How can a binder cover a surface that mixes positively charged side chains with aromatic rings and exposed backbone? Charges need partners, rings need something to lie against, and backbone groups need well-aimed hydrogen bonds. A loop-rich site on a putative 3-methyladenine DNA glycosylase from Myxococcia poses this problem to a nanobody.

Target sequence: MQPSILQQDFYAQPALVVARELLGAVLVSRLDCGEVMRARIVQTEAYHQHDRACHAFGGRKTKRNAVLFEAGGVAYVYFVYGMHWMFNVVTGDCGTAEAVLIRAVVPVDGATTIARNRGFTSANPAPAVPERWLDGPAKLAQGLGLSGRHNGLVLDGSAAVWLQVGAPVADDRVRTGPRIGVDYAGADALLPWRFWLA

Starting nanobody: QVQLVESGGGLVQAGGSLRLSCAASGFDDDDYDVAWYRQAPGKEREWVAAIDDYKDSTKYADSVKGRFTISRDNAKNTVYLQMNSLKPEDTAVYYCYVNDDDDYWGQGTQVTVSA

In silico complex, binder last:
Amino acid sequence: MQPSILQQDFYAQPALVVARELLGAVLVSRLDCGEVMRARIVQTEAYHQHDRACHAFGGRKTKRNAVLFEAGGVAYVYFVYGMHWMFNVVTGDCGTAEAVLIRAVVPVDGATTIARNRGFTSANPAPAVPERWLDGPAKLAQGLGLSGRHNGLVLDGSAAVWLQVGAPVADDRVRTGPRIGVDYAGADALLPWRFWLA
Amino acid sequence: QVQLVESGGGLVQAGGSLRLSCAASGFDDDDYDVAWYRQAPGKEREWVAAIDDYKDSTKYADSVKGRFTISRDNAKNTVYLQMNSLKPEDTAVYYCYVNDDDDYWGQGTQVTVSA
């Protein structure tokens, strides 16, 4: 029996709903060589075009953020500070920019490949606890081999990245709070739009 | 066609200052982060500083924090790297860099800091 792959009707929901519901889901990445990595999502953040933290605040559409305006169910992957990839899932209806940033995941399959992608060496050894290997958005993109070539890919299982249904997560395990690194957004920086498993 | 042109490098004594410029053209009206990298002889290219296009948030490598300041003049499509309190270890070729569907590097500008 194949695990259920999350389809467009799931991603058509609002970013806040998707951000909560993605906790416990499994992010899957397949390299060109055929190696597959699976990781369970444990932290997300929601973004919306009415929110000053969003790249598309005020409906501003640019070449960089154009993917955000597609119908939900595509990856939005962008490069920040000339250094790191950020992996997002576009949500909502076509023409409305909203998305969920995947902030942290825990390895499920492909640990050897993940460790290689993270560049662990004797001089920079892997943390003993694999839960720390992918506990940030830049770390998880690096570890799962996610980059700009994934931008705009459909998350229905037809491409190199997709999300699978995970074990249900009880509401009492879910924590909420402000998003990380959005101080420039003024009062919107206080929105409780970050979700994580306790 | 996309172009990144660095200028402002040169020879300076330790403790001195230089201001590098990166003029960007051929990028459509779009959000793009600009980063400075540097490469000393025999070493790998290393990230130095970056400024994002949204709200001009800045980040710096630990080795330059407090001494270097990155800024942007949107009217001129130019990013600046103000380098103060220069040290001999800052000697390198400095490159500006943009990723916009592809990697774009300037040709580099030499900075030499003499003891």

All structures here are modelled, and every verdict on binding is a prediction from those models, not a measurement. Residues are numbered sequentially along each chain, not by an antibody scheme. Each trial edits the binder and is compared with the reference, the best design so far, initially the starting nanobody.

## Trial 1

Q: What do Y54V and S57R do in CDR2? Binder Tyr54 hydrogen-bonds to the backbone of target Arg52 and rests on target Tyr184, while binder Ser57 grazes target Tyr81.

A: The pair is predicted to be tolerated, and the reference stays. Val54 loses the hydrogen bond but keeps the Tyr184 contact. Arg57 reaches that ring too and bonds to the backbone of target Gly181, so gains may offset losses.

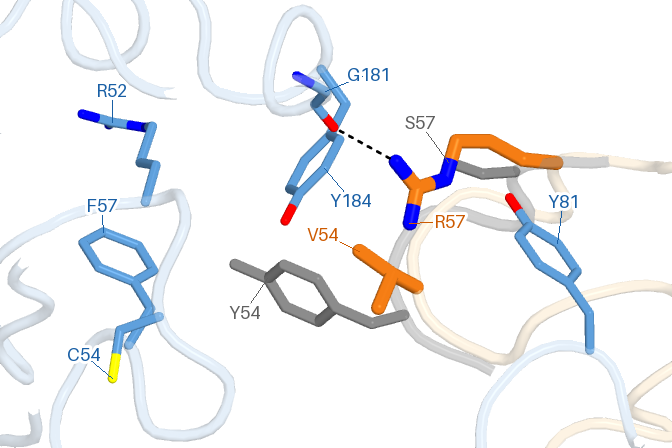
Y54V and S57R near target Arg52, Tyr81, Gly181 and Tyr184, with old side chains gray, new ones orange and target residues blue. Here and below, any dashes link polar atoms that lie close in one sampled model; some don't hold up in repeat predictions, and the text doesn't count them.

## Trial 2

Q: What about D29L with Y54I? Binder Asp29, in CDR1, has no lasting target contact, and Tyr54 touches target Arg52 and Tyr184.

A: The predicted effect is negative. The model cannot place this variant reliably, so there are no new contacts to interpret and neither edit can be singled out.

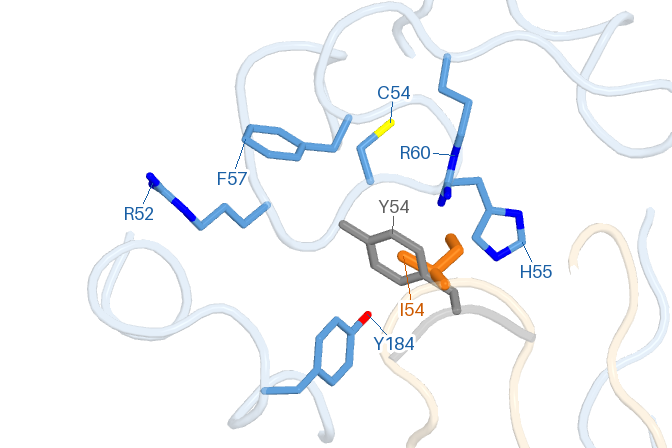
Y54I near target Arg52, His55, Arg60 and Tyr184.

## Trial 3

Q: Does D30Q matter? It removes a CDR1 charge from binder Asp30, which has no regular partner on the target.

A: Predicted binding is about unchanged, and the edit is not kept. Gln30 also finds no partner, although binder Asp31 gains a hydrogen bond to the backbone of target Lys63. This charge seems dispensable.

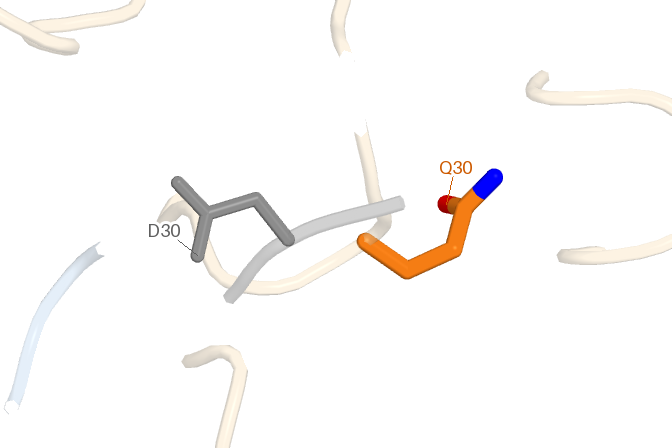
D30Q, with the old binder overlaid on the new pose and no target residue close enough to draw.

## Trial 4

Q: How does S57R fare alongside Y32H? Binder Ser57 only brushes target Tyr81, as binder Tyr32 in CDR1 does target Arg64.

A: By the model, this variant is about as likely to bind as the reference, which stays. His32 makes no stable contact. Arg57 lies against target Tyr81 and Tyr184 and bonds to the Gly181 backbone, yet these additions bring the pair no net advantage.

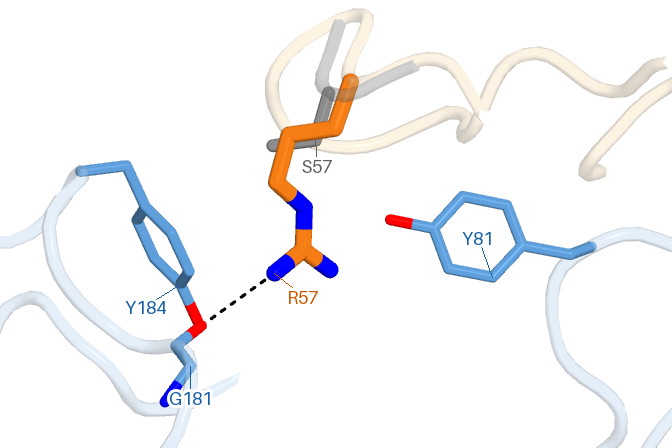
S57R beside target Tyr81, Gly181 and Tyr184.

## Trial 5

Q: What happens with S57P alone, replacing the binder serine at the fringe of target Tyr81?

A: The edit is predicted to be advantageous and enters the reference. Pro57 itself still only grazes Tyr81. Elsewhere, binder Asp52 leaves that ring and forms a salt bridge with target Arg64, while binder Asp53 forms one with target Arg60. Proline restricts the backbone, so it may hold CDR2 in a shape that presents these acids to the arginines.

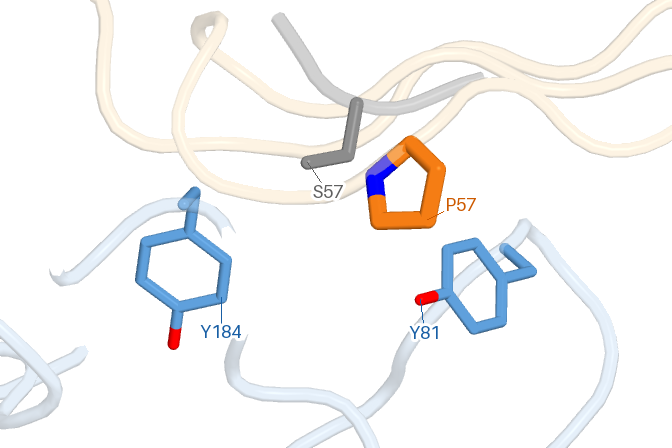
S57P beside target Tyr81 and Tyr184.

## Trial 6

Q: What follows from P57I with Y97N? Binder Pro57 skims target Tyr81, and Tyr97 in CDR3 lies against target Phe79 and Gly82.

A: The pair is predicted to be severely damaging, and no dependable pose emerges. Losing proline's constraint or tyrosine's broad face could each be costly, but the trial cannot separate them.

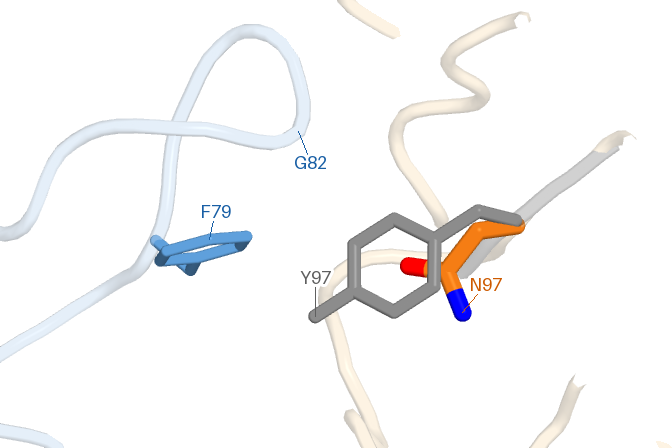
Y97N near target Phe79 and Gly82, with the variant overlaid on the reference's pose.

## Trial 7

Q: How do D52E and K55L affect CDR2? Binder Asp52 forms a salt bridge with target Arg64, and binder Lys55 rests on target Tyr184.

A: The predicted effect is positive, and both edits are carried forward. Glu52 gives up the bridge, instead touching target Val80 and Tyr81 and hydrogen-bonding to the latter. Leu55 keeps the Tyr184 contact, now joined by binder Pro57. Binder Asp31 gains a bridge to target Arg60, though a few CDR1 and CDR3 contacts lapse. Glutamate's extra reach may help, as may a nonpolar leucine against the ring, but their shares are unknown.

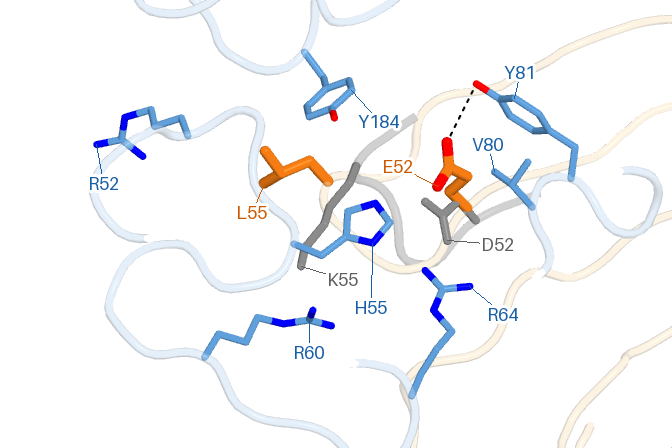
D52E and K55L among target Arg64, Val80, Tyr81 and Tyr184.

## Trial 8

Q: What does Y54I do by itself? Binder Tyr54 now contacts target His55, Arg60 and Tyr184 and bonds to the Arg52 backbone.

A: The variant is less likely to bind, by the model. Of those partners, Ile54 keeps only Arg60, and the bridge from binder Asp31 to that arginine disappears. Isoleucine probably cannot span this patch. Val54 also lacks the hydrogen bond in the tolerated pair of trial 1 but keeps Tyr184, so losing the ring contact may matter more.

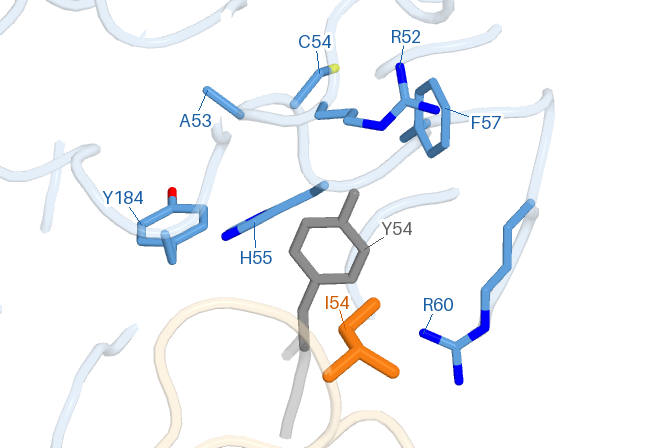
Y54I among target Arg52, His55, Arg60 and Tyr184.

## Trial 9

Q: Does Y32L make a difference, given that binder Tyr32 has no persistent target contact?

A: The edit is predicted to be damaging. Leu32 has no such contact either, but its neighbours change: binder Asp31 loses target Arg64, and Asp33 loses its bond to the backbone of target Tyr81, despite gains in other loops. Position 32 may help shape CDR1, a job that the ring of histidine could perhaps still do in trial 4.

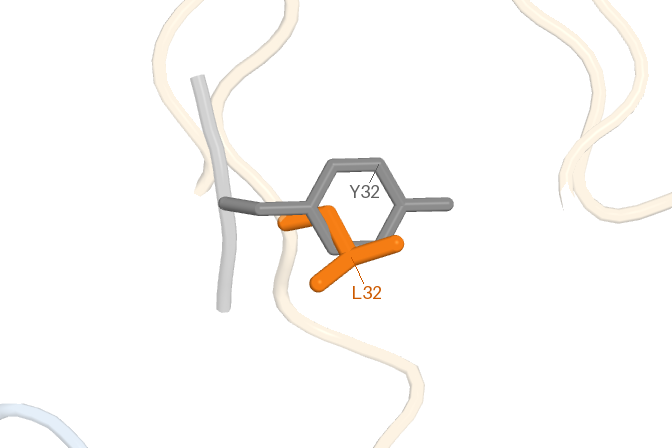
Y32L, with no target residue near enough to draw.

## Trial 10

Q: What comes of A35G with P57T? Binder Ala35, in CDR1, lightly touches target Tyr81 and Gly82, and binder Pro57 sits against target Tyr184.

A: The predicted effect is strongly negative, and the model settles on no trustworthy arrangement. Both edits give the backbone more freedom, which might unsettle the binding face, but there are no contacts to test that idea.

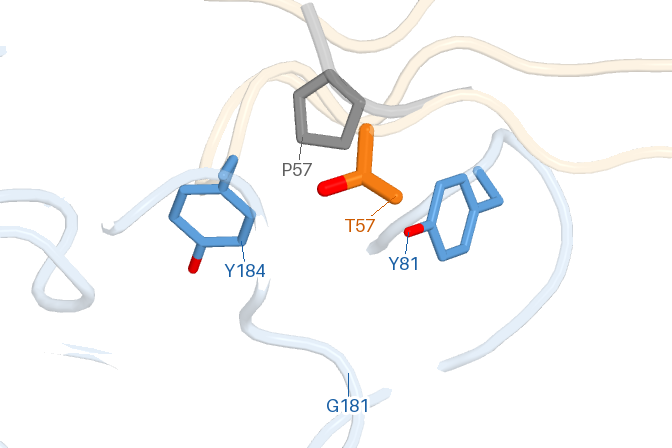
P57T near target Tyr81, Gly181 and Tyr184, with the variant overlaid on the reference's pose.

## Trial 11

Q: How does D33Y fare in CDR1? Binder Asp33 forms a salt bridge with target Arg64, touches target Tyr81 and bonds to its backbone.

A: By the model, the variant is far less likely to bind, and its placement is uncertain. Tyrosine removes a charge and adds a large ring where the chains already meet closely, so crowding is a plausible cause.

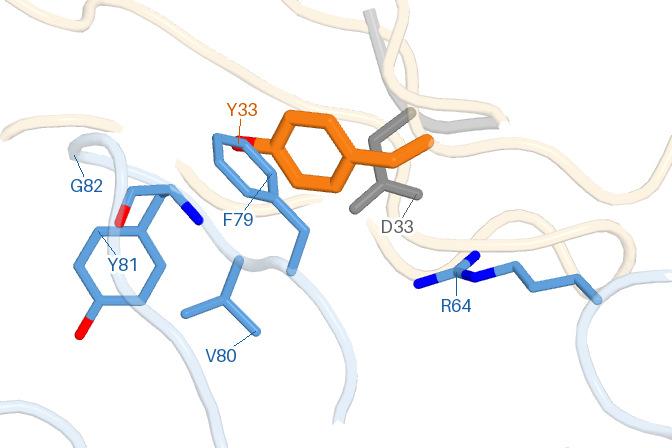
D33Y near target Arg64, Phe79, Tyr81 and Gly82.

## Trial 12

Q: What does Y54W change? Binder Tyr54 bonds to the backbone of target Arg52 and lies against target His55, Arg60 and Tyr184.

A: The edit is predicted to be damaging. Trp54 bonds to the backbone of target Arg52 and Cys54 and touches target His55, Phe57 and Arg60, but leaves Tyr184. Binder Asp31 also loses its Arg64 bridge, and Asp33 its Tyr81 backbone bond. The larger ring seems to win local contacts at the expense of the wider fit.

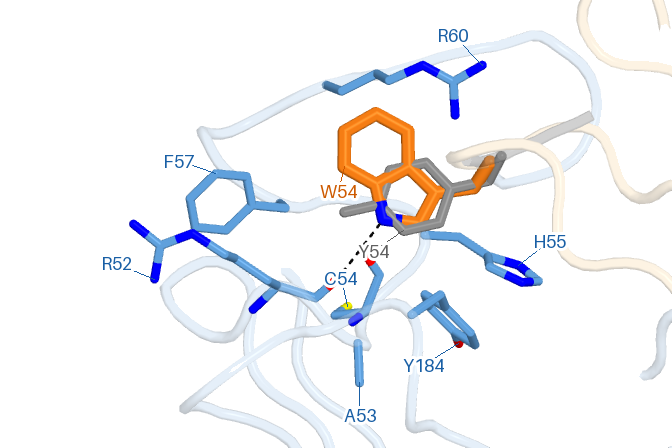
Y54W among target Arg52, Cys54, His55, Phe57, Arg60 and Tyr184.

## Trial 13

Q: What results from D33S with N99K? Binder Asp33 engages target Arg64 and Tyr81, while Asn99 in CDR3 touches target Phe79.

A: The pair is predicted to be advantageous and becomes part of the reference. Ser33 stays against Tyr81 and bonds to the backbone of target Gly82, while binder Glu52 takes over the Arg64 bridge. Lys99 lies against target Phe79 and Trp85, whose rings may suit its long chain and charged tip. Neither edit can claim the gain alone, but position 33 apparently need not be acidic.

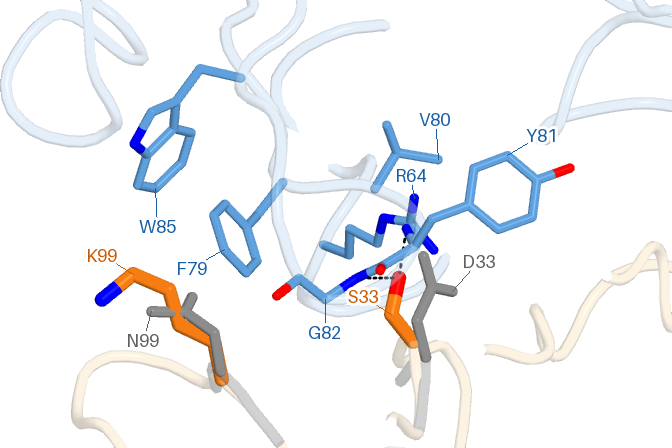
D33S and N99K near target Arg64, Phe79, Tyr81, Gly82 and Trp85.

## Trial 14

Q: What about Y54R with D101L? Binder Tyr54 spans target Arg52, His55, Arg60 and Tyr184, and Asp101 in CDR3 forms a salt bridge with target Lys63.

A: The predicted effect is negative. Arg54 bonds to the backbone of target Phe57 but leaves Tyr184 and brings its positive charge close to Arg60, which loses its bridge with binder Asp31. Leu101 finds no lasting partner. Repulsion and lost salt bridges could both contribute.

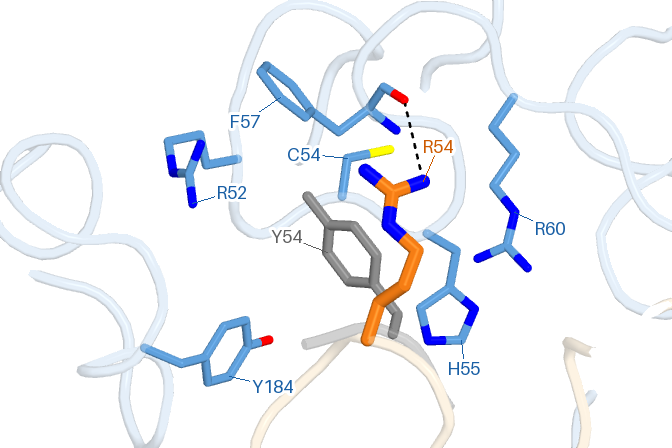
Y54R near target Arg52, Phe57, Arg60 and Tyr184.

## Trial 15

Q: How do T58S and Y97M fare? Binder Thr58, in CDR2, just reaches target Tyr81, and Tyr97 covers target Phe79 and Gly82.

A: This variant is less likely to bind, by the model. Ser58 has no consistent contact, and Met97 keeps only Phe79. Binder Asp31 and Tyr54 lose their bridge and contact with target Arg60, and Pro57 leaves target Tyr184. A flat ring may cover glycine better than methionine does, though T58S could also disturb CDR2.

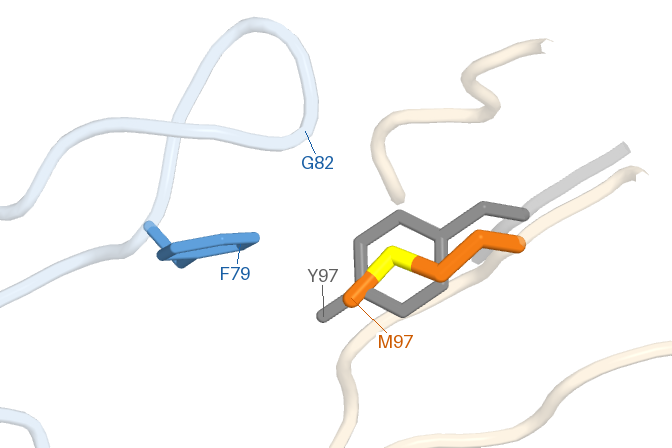
Y97M beside target Phe79 and Gly82.

## Trial 16

Q: What does S33N do? Binder Ser33 touches target Tyr81 and bonds to the backbone of target Gly82.

A: The edit is predicted to be tolerated but is not adopted. Asn33 gives up both contacts and only brushes target Arg64. Given the tyrosine result, modest size may matter more here than any particular hydrogen bond.

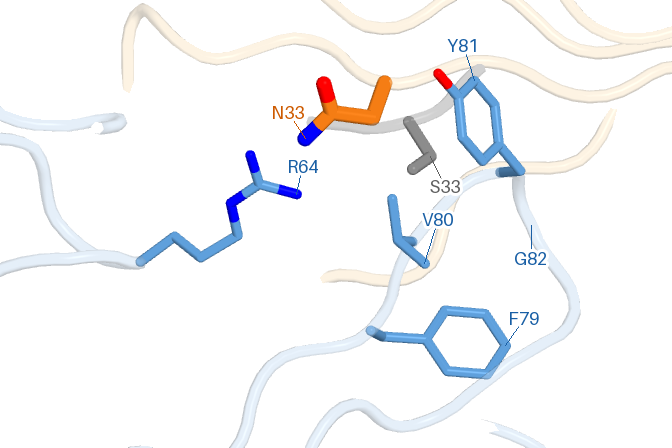
S33N near target Arg64, Tyr81 and Gly82.

## Trial 17

Q: What happens with Y32Q and D101R? Binder Tyr32 grazes target Arg64, and Asp101 pairs with target Lys63.

A: The edits are predicted to be highly damaging. Neither new residue holds a target contact. Binder Asp53 loses its bridge to target Arg60, and Tyr54 loses target Arg52 and Tyr184, although new backbone hydrogen bonds appear elsewhere. Reversing the charge that faces Lys63 and removing the ring at position 32 are both plausible causes.

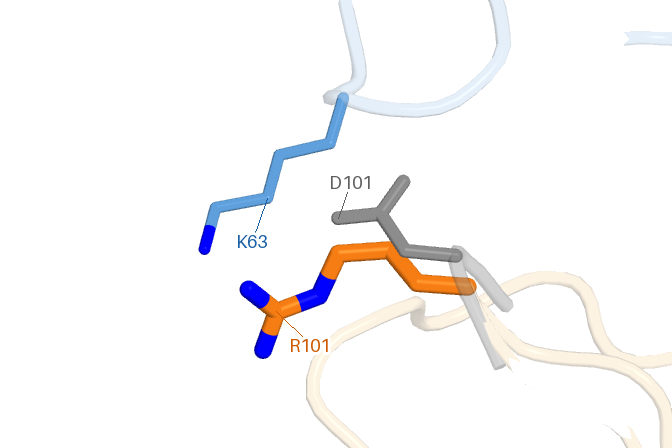
D101R near target Lys63.

## What the predictions favor

The best design comes from trial 13 and carries D33S, D52E, K55L, S57P and N99K. It has a confidently modelled interface and is predicted to be far more likely to bind than the start.

Final nanobody: QVQLVESGGGLVQAGGSLRLSCAASGFDDDDYSVAWYRQAPGKEREWVAAIEDYLDPTKYADSVKGRFTISRDNAKNTVYLQMNSLKPEDTAVYYCYVKDDDDYWGQGTQVTVSA

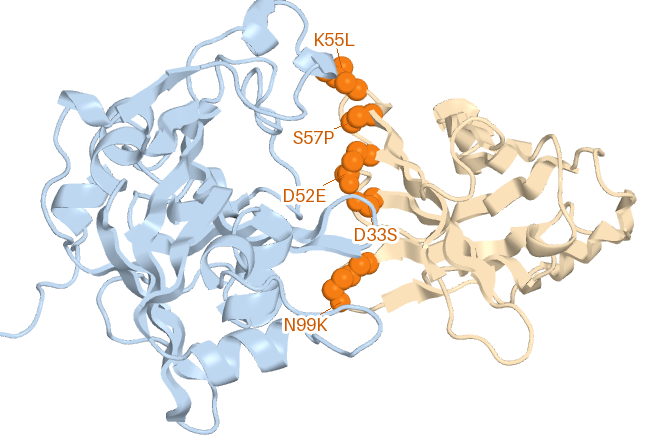
The final complex, with the target pale blue, the binder pale orange and side chains that differ from the start as orange spheres.

The predictions favor acids facing the target's basic loop: binder Asp31, Glu52 and Asp53 for Arg60 and Arg64, and Asp100 and Asp101 for Lys63. Around target Tyr184 they favor binder Tyr54, a nonpolar Leu55 and a constraining Pro57. Binder Tyr97 and the long Lys99 cover target Phe79, Gly82 and Trp85. Framework Tyr37 and Trp47 bond to the backbone of target Gly82 and Tyr81, though no trial tests them.

On the binder, the models also favor a small polar residue at 33 and a ring at 32. They argue against bulk at 33 and against replacements at 54 that abandon target Tyr184. More tentatively, since the evidence comes from paired edits, they discourage positive charge beside target Arg60 or Lys63 and giving up binder Pro57, Tyr97 or Asp101.